A helical protein surface that mixes greasy side chains with charged and polar ones poses two problems at once: a binder must cover the first kind closely without stranding the second away from water. Here that surface belongs to a PhoU domain-containing protein from Accumulibacter sp. All structures and binding effects that follow come from computation, not experiment.

The target sequence is MSEHLGKQFDRELEPVRSRILQMGGLAETQLLAAIDAFSAGNVEAMQRVIGAGKAIDEAFNAILRQLITDMTENRRATSEALDIIRIARAIERVGDHTANIAKNVIYIVSGVDVRHAGAARKETQQA

The starting design, a 75-residue minibinder, is TRFRRRLTDDDDDDRTRDRFRRRMRRTYEEFEHALLEFRQSLRAFEEFERLYDRDTDDPDSDDEDDDRLDRRRRT

In silico complex, binder last:
């Protein structure tokens, strides 16, 4: 009975929790920026939204490295690490959806330009 | 390559608007998915924090012989 594992749980309170909250904040900030850029039709802002995905990826990788270290040193239960990974994956998926939003909006704004080009294409499509 | 003075202007607008509507609809769907995933991540984090707190307050380990309730052993 390893009831003396209480010291293994100390690590959960600070580094990984803080990294999860930071990653969540990055994803929230990115999503809010996408909403604002969508309302403004701001392509340059949407390009920055896409670029923000790198910080989210880096935050996710930092969490993974921390978990690997914790488990290698027997400082965190495996089931707990898996739960943390599930949380981080969900946050990463928010970033993925947010990047898709930005790509769609860039296309829509360029597609407003494509409306002019689409008219030209239709005329050259040998209608 | 001048326009052929036909009514393709209306057709071009219809196809362009239809493509625009599809992209807008898809964009709204992505917003919904992002919001749902964000909510789910928050709930998963809250569950993780709750599990962590419960793990540290095991009732048996709470048995500490603090004796502030000597009578707690009448059970």
């Amino acid at each position: 009975m390893s009831e003396h594992l209480g010291k293994q749980f100390d690590r959960e309170l600070e580094p990984v929790r803080s990294r999860i909250l930071q990653m969540g904040g990055l994803a929230e900030t990115q999503l809010l920026a996408a909403i604002d850029a969508f309302s403004a039709g701001n392509v340059e802002a949407m390009q920055r939204v896409i670029g923000a995905g790198k910080a989210i990826d880096e935050a996710f990788n930092a969490i993974l490295r921390q978990l690997i270290t914790d488990m290698t040193e027997n400082r965190r239960a495996t089931s707990e690490a898996l739960d943390i990974i599930r949380i981080a994956r969900a946050i990463e998926r928010v970033g993925d959806h947010t990047a898709n939003i930005a790509k769609n909006v860039i296309y829509i704004v360029s597609g407003v330009d494509v409306r002019h080009a689409g008219a030209a294409r239709k005329e050259t499509q040998q209608a | 390559t001048r326009f052929r003075r036909r009514l393709t202007d209306d057709d071009d607008d219809d196809r362009t608007r239809d493509r625009f509507r599809r992209r807008m609809r898809r964009t709204y769907e992505e917003f919904e998915h992002a919001l749902l995933e964000f909510r789910q991540s928050l709930r998963a984090f809250e569950e993780f924090e709750r599990l962590y707190d419960r793990d540290t307050d095991d009732p048996d380990s709470d048995d500490e012989d603090d004796d502030r309730l000597d009578r707690r052993r009448r059970t």

The binder's second helix lies along the site, running from target I108 and F38, past H97 and R93, to I87 and R17. Each candidate makes replacements in the working design, the best binder so far, and is compared with it.

What happens with R4→F and F20→L, when binder R4 has no stable partner and F20 rests on target I108? The modelled interface improves, and both replacements are carried forward. F4 meets target F38, and L20 reaches target Y107 as well as I108. In the shifted pose, binder F3 contacts target G41 and V109, and binder T27 hydrogen-bonds to target N104. Wider nonpolar coverage may explain the gain, though neither replacement can claim it alone.

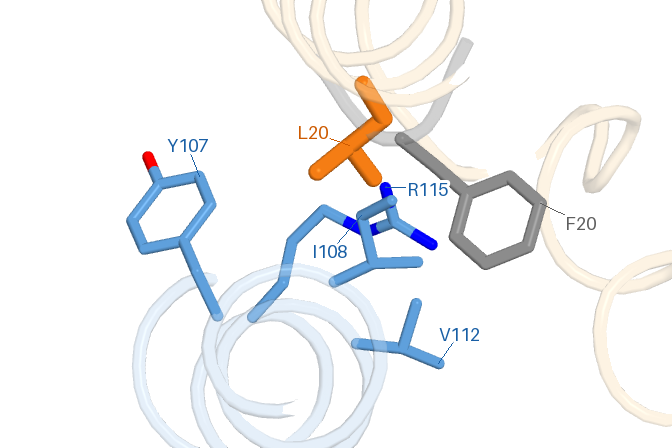
F20→L, with the old side chain gray, the new one orange, and target Y107, I108, V112 and R115 blue. In every panel, a dashed line is a polar contact in that particular model; the description keeps to bonds found in a majority of the models.

Binder T27 lies against target F38 and I101 and bonds to N104, so how does T27→Y fare? Predicted affinity falls sharply. The tyrosine touches target I101, N104, V105 and I108, but the hydrogen bond goes, and the binder shifts, pulling its L20 and R23 off target Y107. The ring is probably too large for this spot.

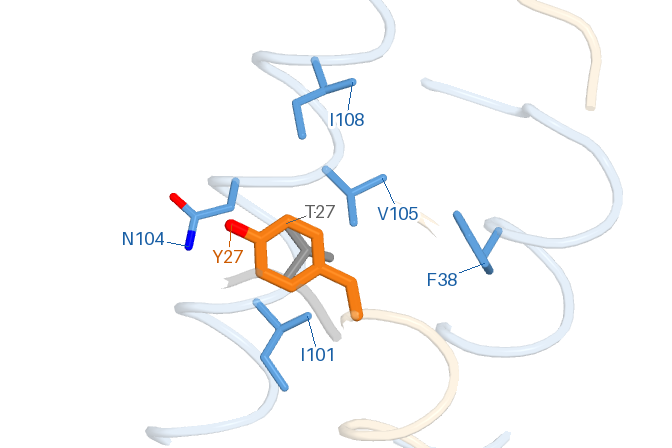
T27→Y beside target F38, I101, N104, V105 and I108.

Suppose E30→Y comes with A34→Q, where binder E30 hydrogen-bonds to target H97 and N100 and A34 touches target L31: what follows? The modelled interface deteriorates badly. Y30 keeps only a contact with target I101, while Q34 touches target L31 and H97 in a shifted pose. Lost hydrogen bonds and added bulk are both plausible causes.

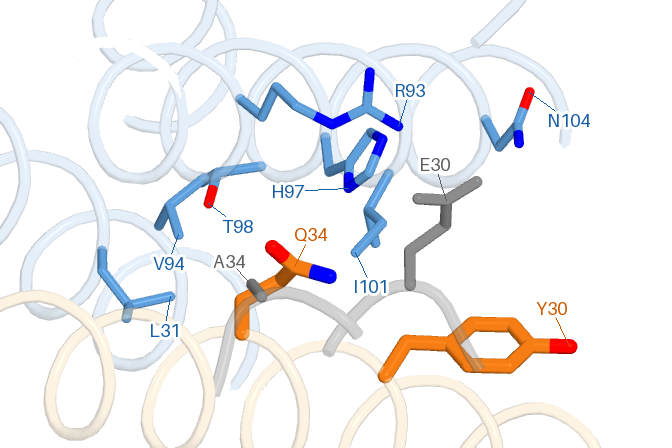
E30→Y and A34→Q near target L31, H97 and I101.

Does F3→Y matter, given that binder F3 sits against target G41 and V109? It is predicted to be harmless but no help, and is not kept. Y3 bonds to the backbone of target F38 and adds contact with I108, while binder T27 loses its bond to target N104. The two effects may cancel.

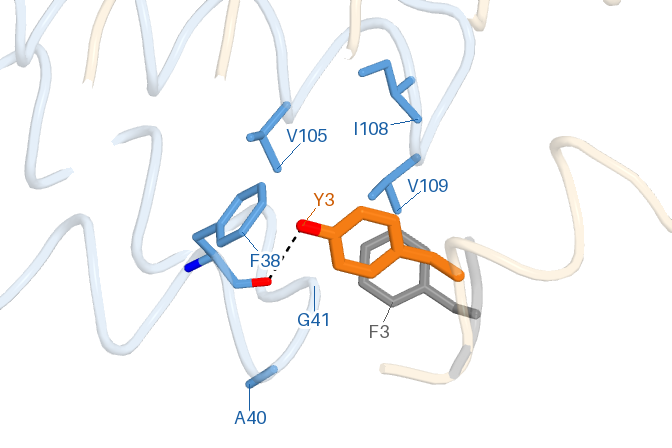
F3→Y among target F38, G41, I108 and V109.

What about E37→D, which shortens a binder acid that forms a salt bridge with target R93? Predicted affinity rises, and D37 joins the working design. It retains the salt bridge and adds a hydrogen bond to target H97, so the shorter chain seems to place its carboxylate within reach of both.

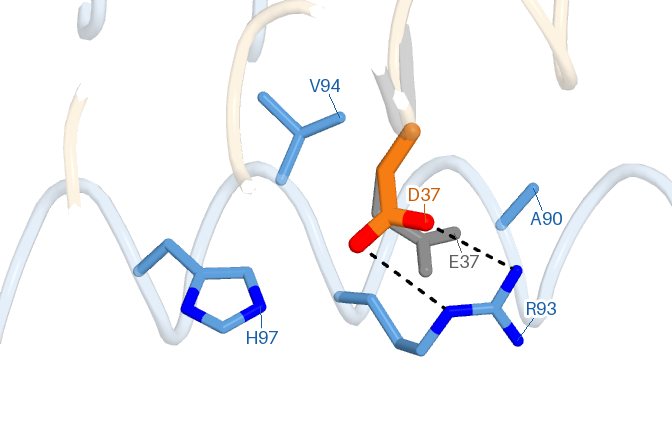
E37→D beside target R93 and H97.

Binder T16 touches target R115, F48 covers target E80, I84 and I87, and Y52 meets target L13 and E80; what do T16→E, F48→V and Y52→H do together? They are expected to reduce affinity greatly. E16 finds no lasting partner, V48 reaches only target I87, and H52 bonds to the backbone of target G6 and D10 as the pose moves. Reduced coverage at position 48 is one suspect among several.

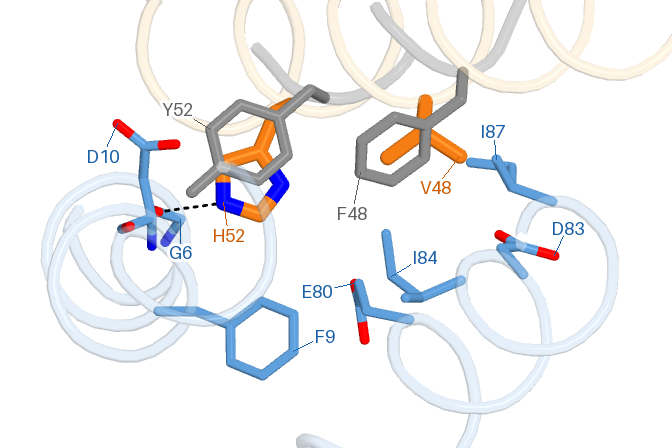
F48→V and Y52→H with target G6, F9, D10, E80, I84 and I87.

The next candidate combines D10→E, R23→W and F38→I. Binder D10 has no regular contact, R23 bonds to target N104 and lies along Y107 and I108, and binder F38 meets target E28 and V94, so what is the result? Predicted affinity drops steeply. E10 stays unengaged, W23 turns to target F38, V105 and I108, and I38 touches target A27, E28, I91 and V94. The binder shifts, and its R23 bond to target N104 and E30 bond to target N100 are gone, losses the new nonpolar contacts apparently cannot offset.

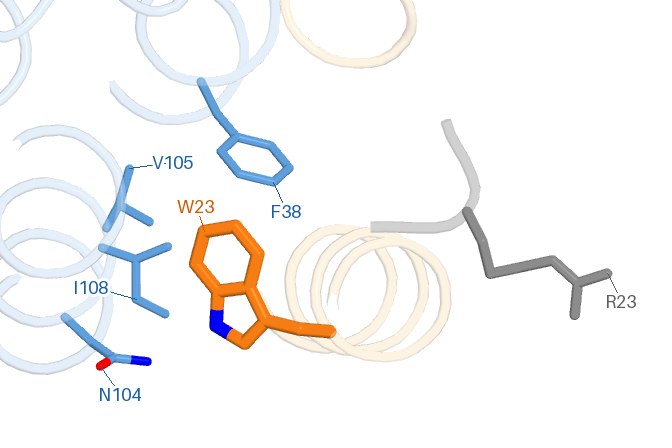
R23→W near target F38, N104, V105 and I108, with the old binder laid onto the new pose.

How do R6→Y, E30→T and F48→K turn out, when binder R6 has no stable partner, E30 bonds to target H97 and N100, and F48 covers target I84 and I87? The set is predicted to be very harmful. The binder cannot be placed reliably, so its new contacts are unknown. Shortening a hydrogen-bonding residue and putting a charge beside isoleucines could each contribute.

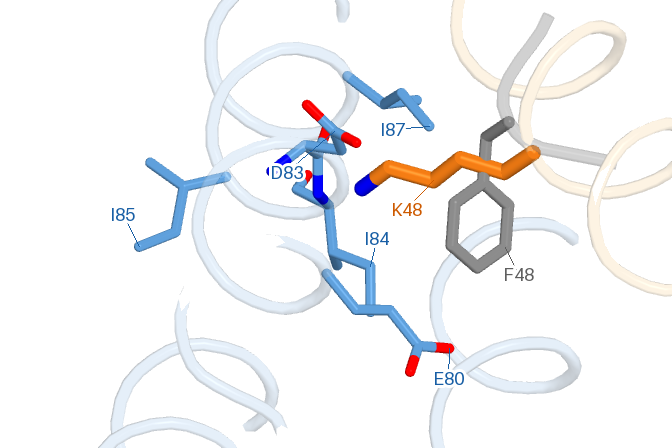
F48→K near target E80, D83, I84 and I87, with the variant laid onto the earlier design's pose.

With D37 now in the binder, and T27 still touching target F38, I101 and N104, what does T27→Y do? The modelled interface again deteriorates severely, this time leaving no trustworthy pose. Both results suggest that position 27 has little room.

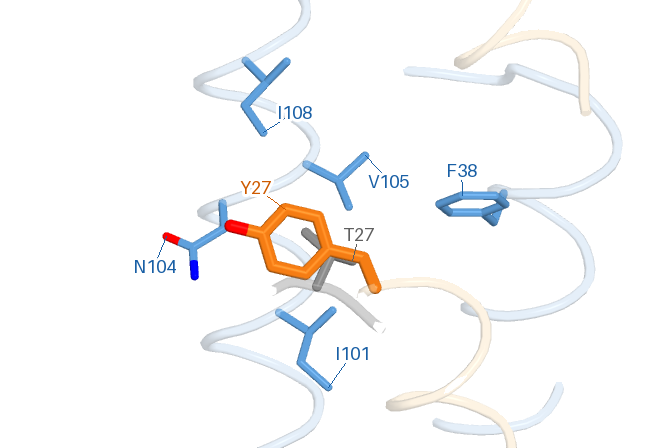
T27→Y with target F38, I101, N104, V105 and I108.

And F38→I by itself, replacing the binder ring that rests on target E28 and V94? Predicted affinity falls a long way. I38 touches only target V94, the pose shifts, and binder S41 leaves target A90. A branched side chain seems a poor substitute for a flat ring here.

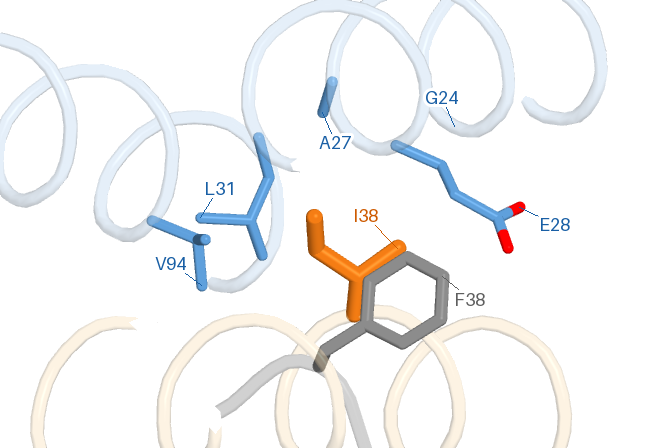
F38→I near target E28, L31 and V94.

Where do T16→L and E30→D lead, starting from binder T16 against target R115 and E30 bonded to target H97 and N100? The pair is expected to reduce affinity. L16 makes no lasting contact, and D30 holds target H97 but loses N100, perhaps for lack of reach. Binder F3 also loses touch with target F38, G41 and V105.

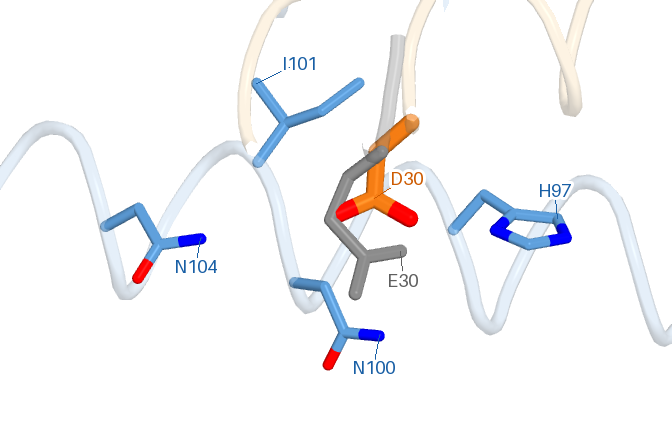
E30→D beside target H97, N100 and I101.

Binder F3 nestles among target F38, G41, V105, I108 and V109, while binder R68 is an unengaged loop residue; what comes of F3→Y with R68→A? Predicted affinity is essentially unchanged, and the working design stays. Y3 preserves those contacts and bonds to the backbone of target F38, A68 remains unengaged, and binder R19 bonds to target Y107. The contacts do not explain why these extra bonds bring no gain.

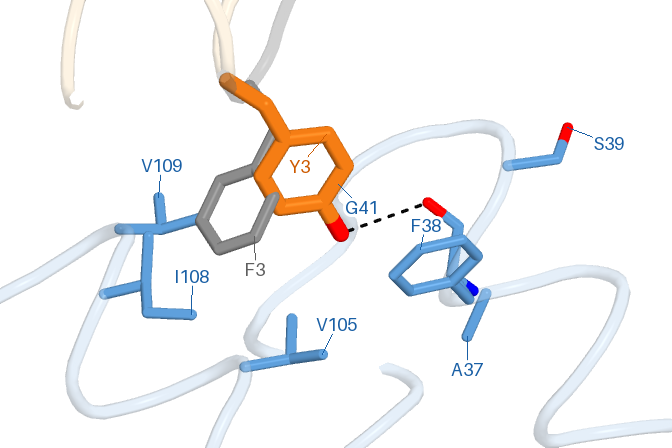
F3→Y surrounded by target F38, G41, V105, I108 and V109.

What is the effect of R6→H, Y28→V and F48→V, where binder R6 has no regular partner, Y28 touches target F38, and F48 spans target E80, I84 and I87? Together they are predicted to be highly harmful. H6 and V28 make no stable contact, and V48 meets target D83 and I87 in a shifted pose. Valine again leaves target I84 uncovered, although its share of the loss is uncertain.

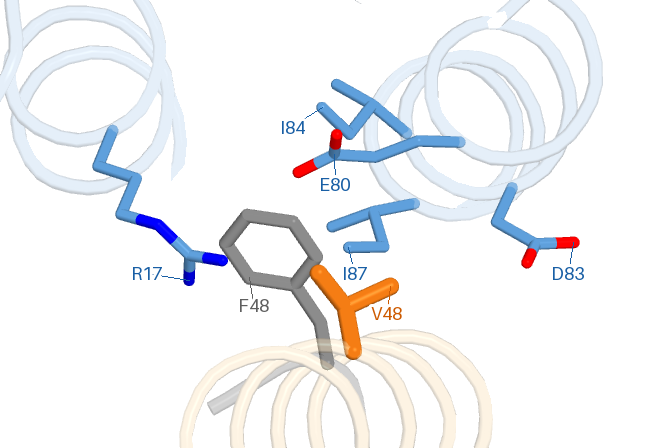
F48→V near target E80, D83, I84 and I87.

If E30→D is paired with T1→D, altering the binder acid bonded to target H97 and N100 and a terminal residue that only grazes target S39, what happens? The modelled interface deteriorates. D1 has no lasting partner, D30 again misses target N100, and binder F3 loses the same contacts as before. The repetition points toward the shortened acid without isolating it.

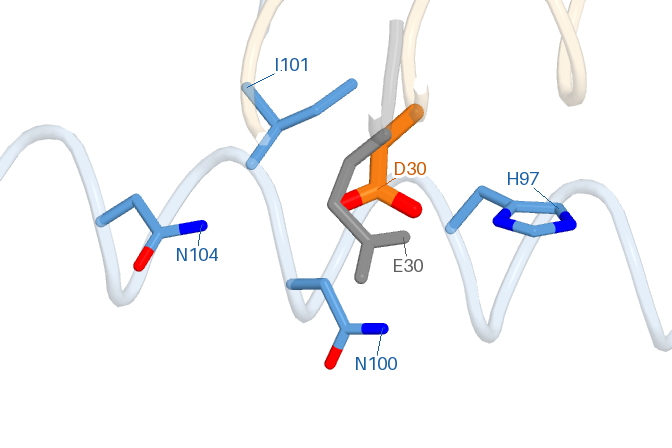
E30→D with target H97, N100, I101 and N104.

How does the binder respond to F38→Y and S61→E, with its F38 against target E28 and V94 and its S61 unengaged in a loop? Predicted affinity holds about level, and neither is kept. Y38 hydrogen-bonds to target E28 but leaves V94 as the pose shifts, and E61 finds no partner. Since isoleucine fares so poorly here, the shared aromatic ring is probably what matters.

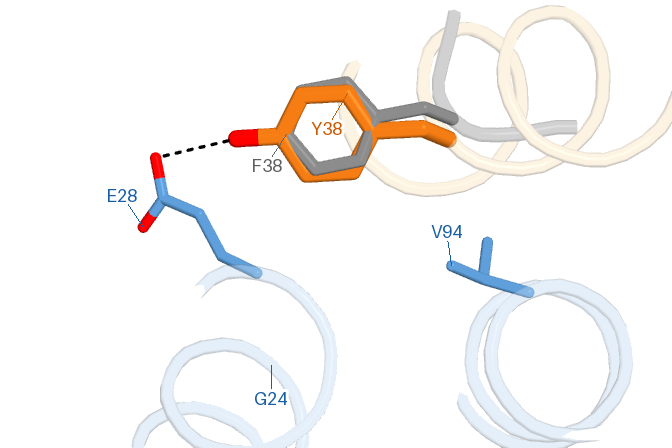
F38→Y beside target G24, E28 and V94.

Another candidate brings F3→Y, D9→N and Y28→L. Binder F3 occupies the patch around target F38 and V105, D9 has no stable contact, and Y28 touches target F38, so what changes? The combination is expected to enhance affinity and becomes the working design. Y3 bonds to the backbone of target F38, while N9 and L28 have no lasting target partners. F3→Y made no predicted difference earlier, so the other replacements or the combination may be responsible, but the contacts do not show how.

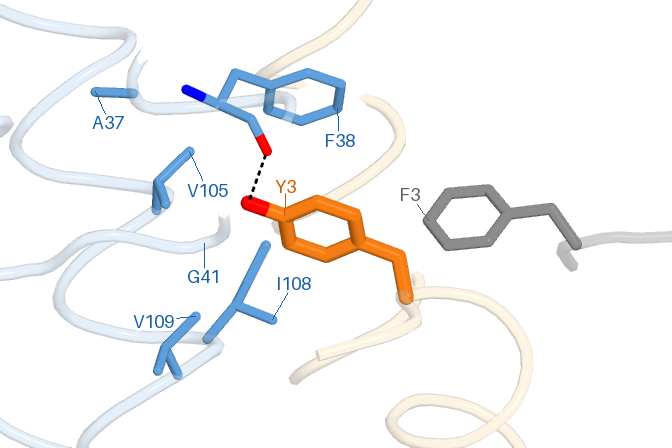
F3→Y near target F38, V105 and I108, with the old binder laid onto the new pose.

What does L28→E do at a binder position that now has no steady hold on the target? Predicted affinity falls heavily. The glutamate has no target partner either, yet binder Y3 loses its hold on target F38 and V105. The effect looks indirect, and a charge here may disturb how the binder's first helix sits.

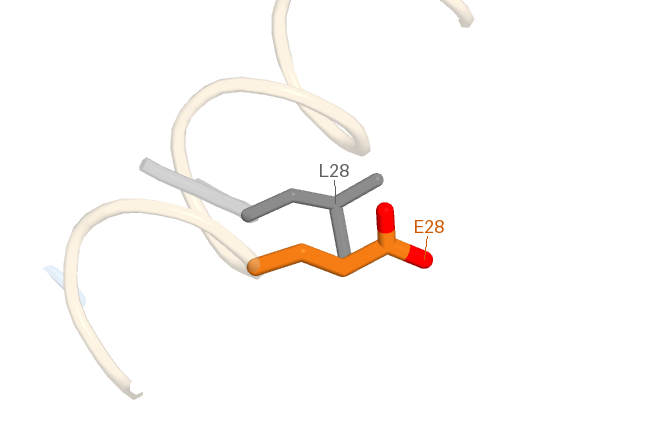
L28→E, with no target residue close enough to be drawn.

Binder E30 bonds to target H97 and N100, and D37 touches target R93 and bonds to H97; how do E30→I and D37→T fare? The modelled interface deteriorates greatly. I30 rests on target H97 and I101, T37 moves to target A90 and V94, and the pose shifts. Removing both acids probably leaves the site's polar middle without suitable partners.

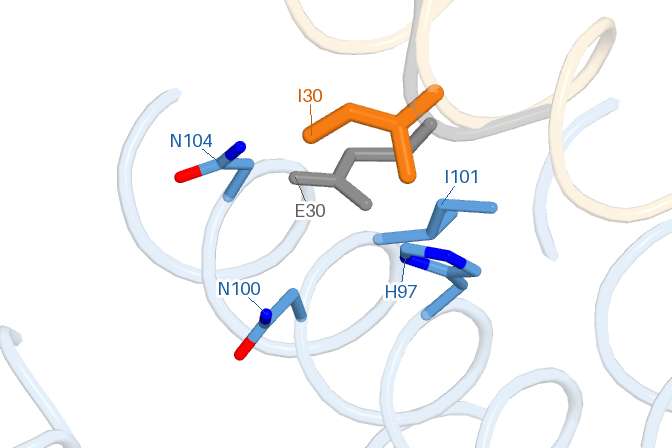
E30→I near target H97, N100, I101 and N104.

The best design overall carries F3→Y, R4→F, D9→N, F20→L, Y28→L and E37→D. Its interface is confidently modelled, and its predicted affinity is far above that of the start.

Its sequence is TRYFRRLTNDDDDDRTRDRLRRRMRRTLEEFEHALLDFRQSLRAFEEFERLYDRDTDDPDSDDEDDDRLDRRRRT

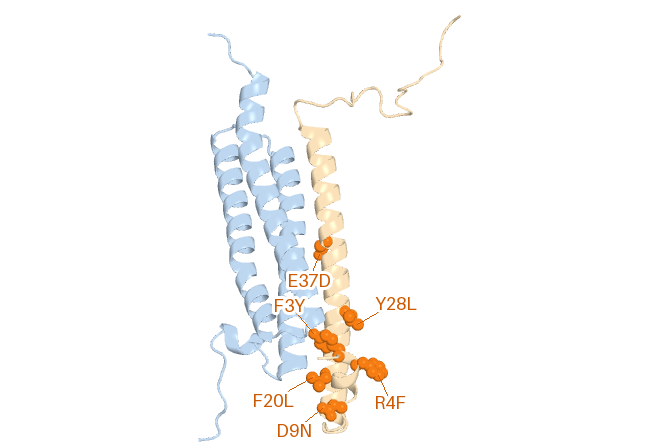
The final complex, with the target pale blue, the binder pale orange, and side chains that differ from the start as orange spheres.

The predictions favor nonpolar coverage on both sides of a polar middle. On one side, an aromatic at binder position 3, with L20, M24 and F31, covers the patch around target F38, I101, Y107 and I108, while binder R23 bonds to target N104. On the other, binder F45 and F48 cover target I20, L21, I84 and I87, flanked by binder E49 pairing with target R17 and Y52 bonding to target D83. Positions 31, 45 and 49 are never varied, so their roles rest on modelled contacts alone.

Between these patches, the models prefer a long acid at binder position 30 for target H97 and N100, a short acid at 37 for target R93 and H97, a small residue at 27 and an aromatic ring at 38. They argue against tyrosine at 27, glutamate at 28 and isoleucine at 38. Less directly, because those replacements always come with others, they also discourage giving up the binder's R23, E30 or F48.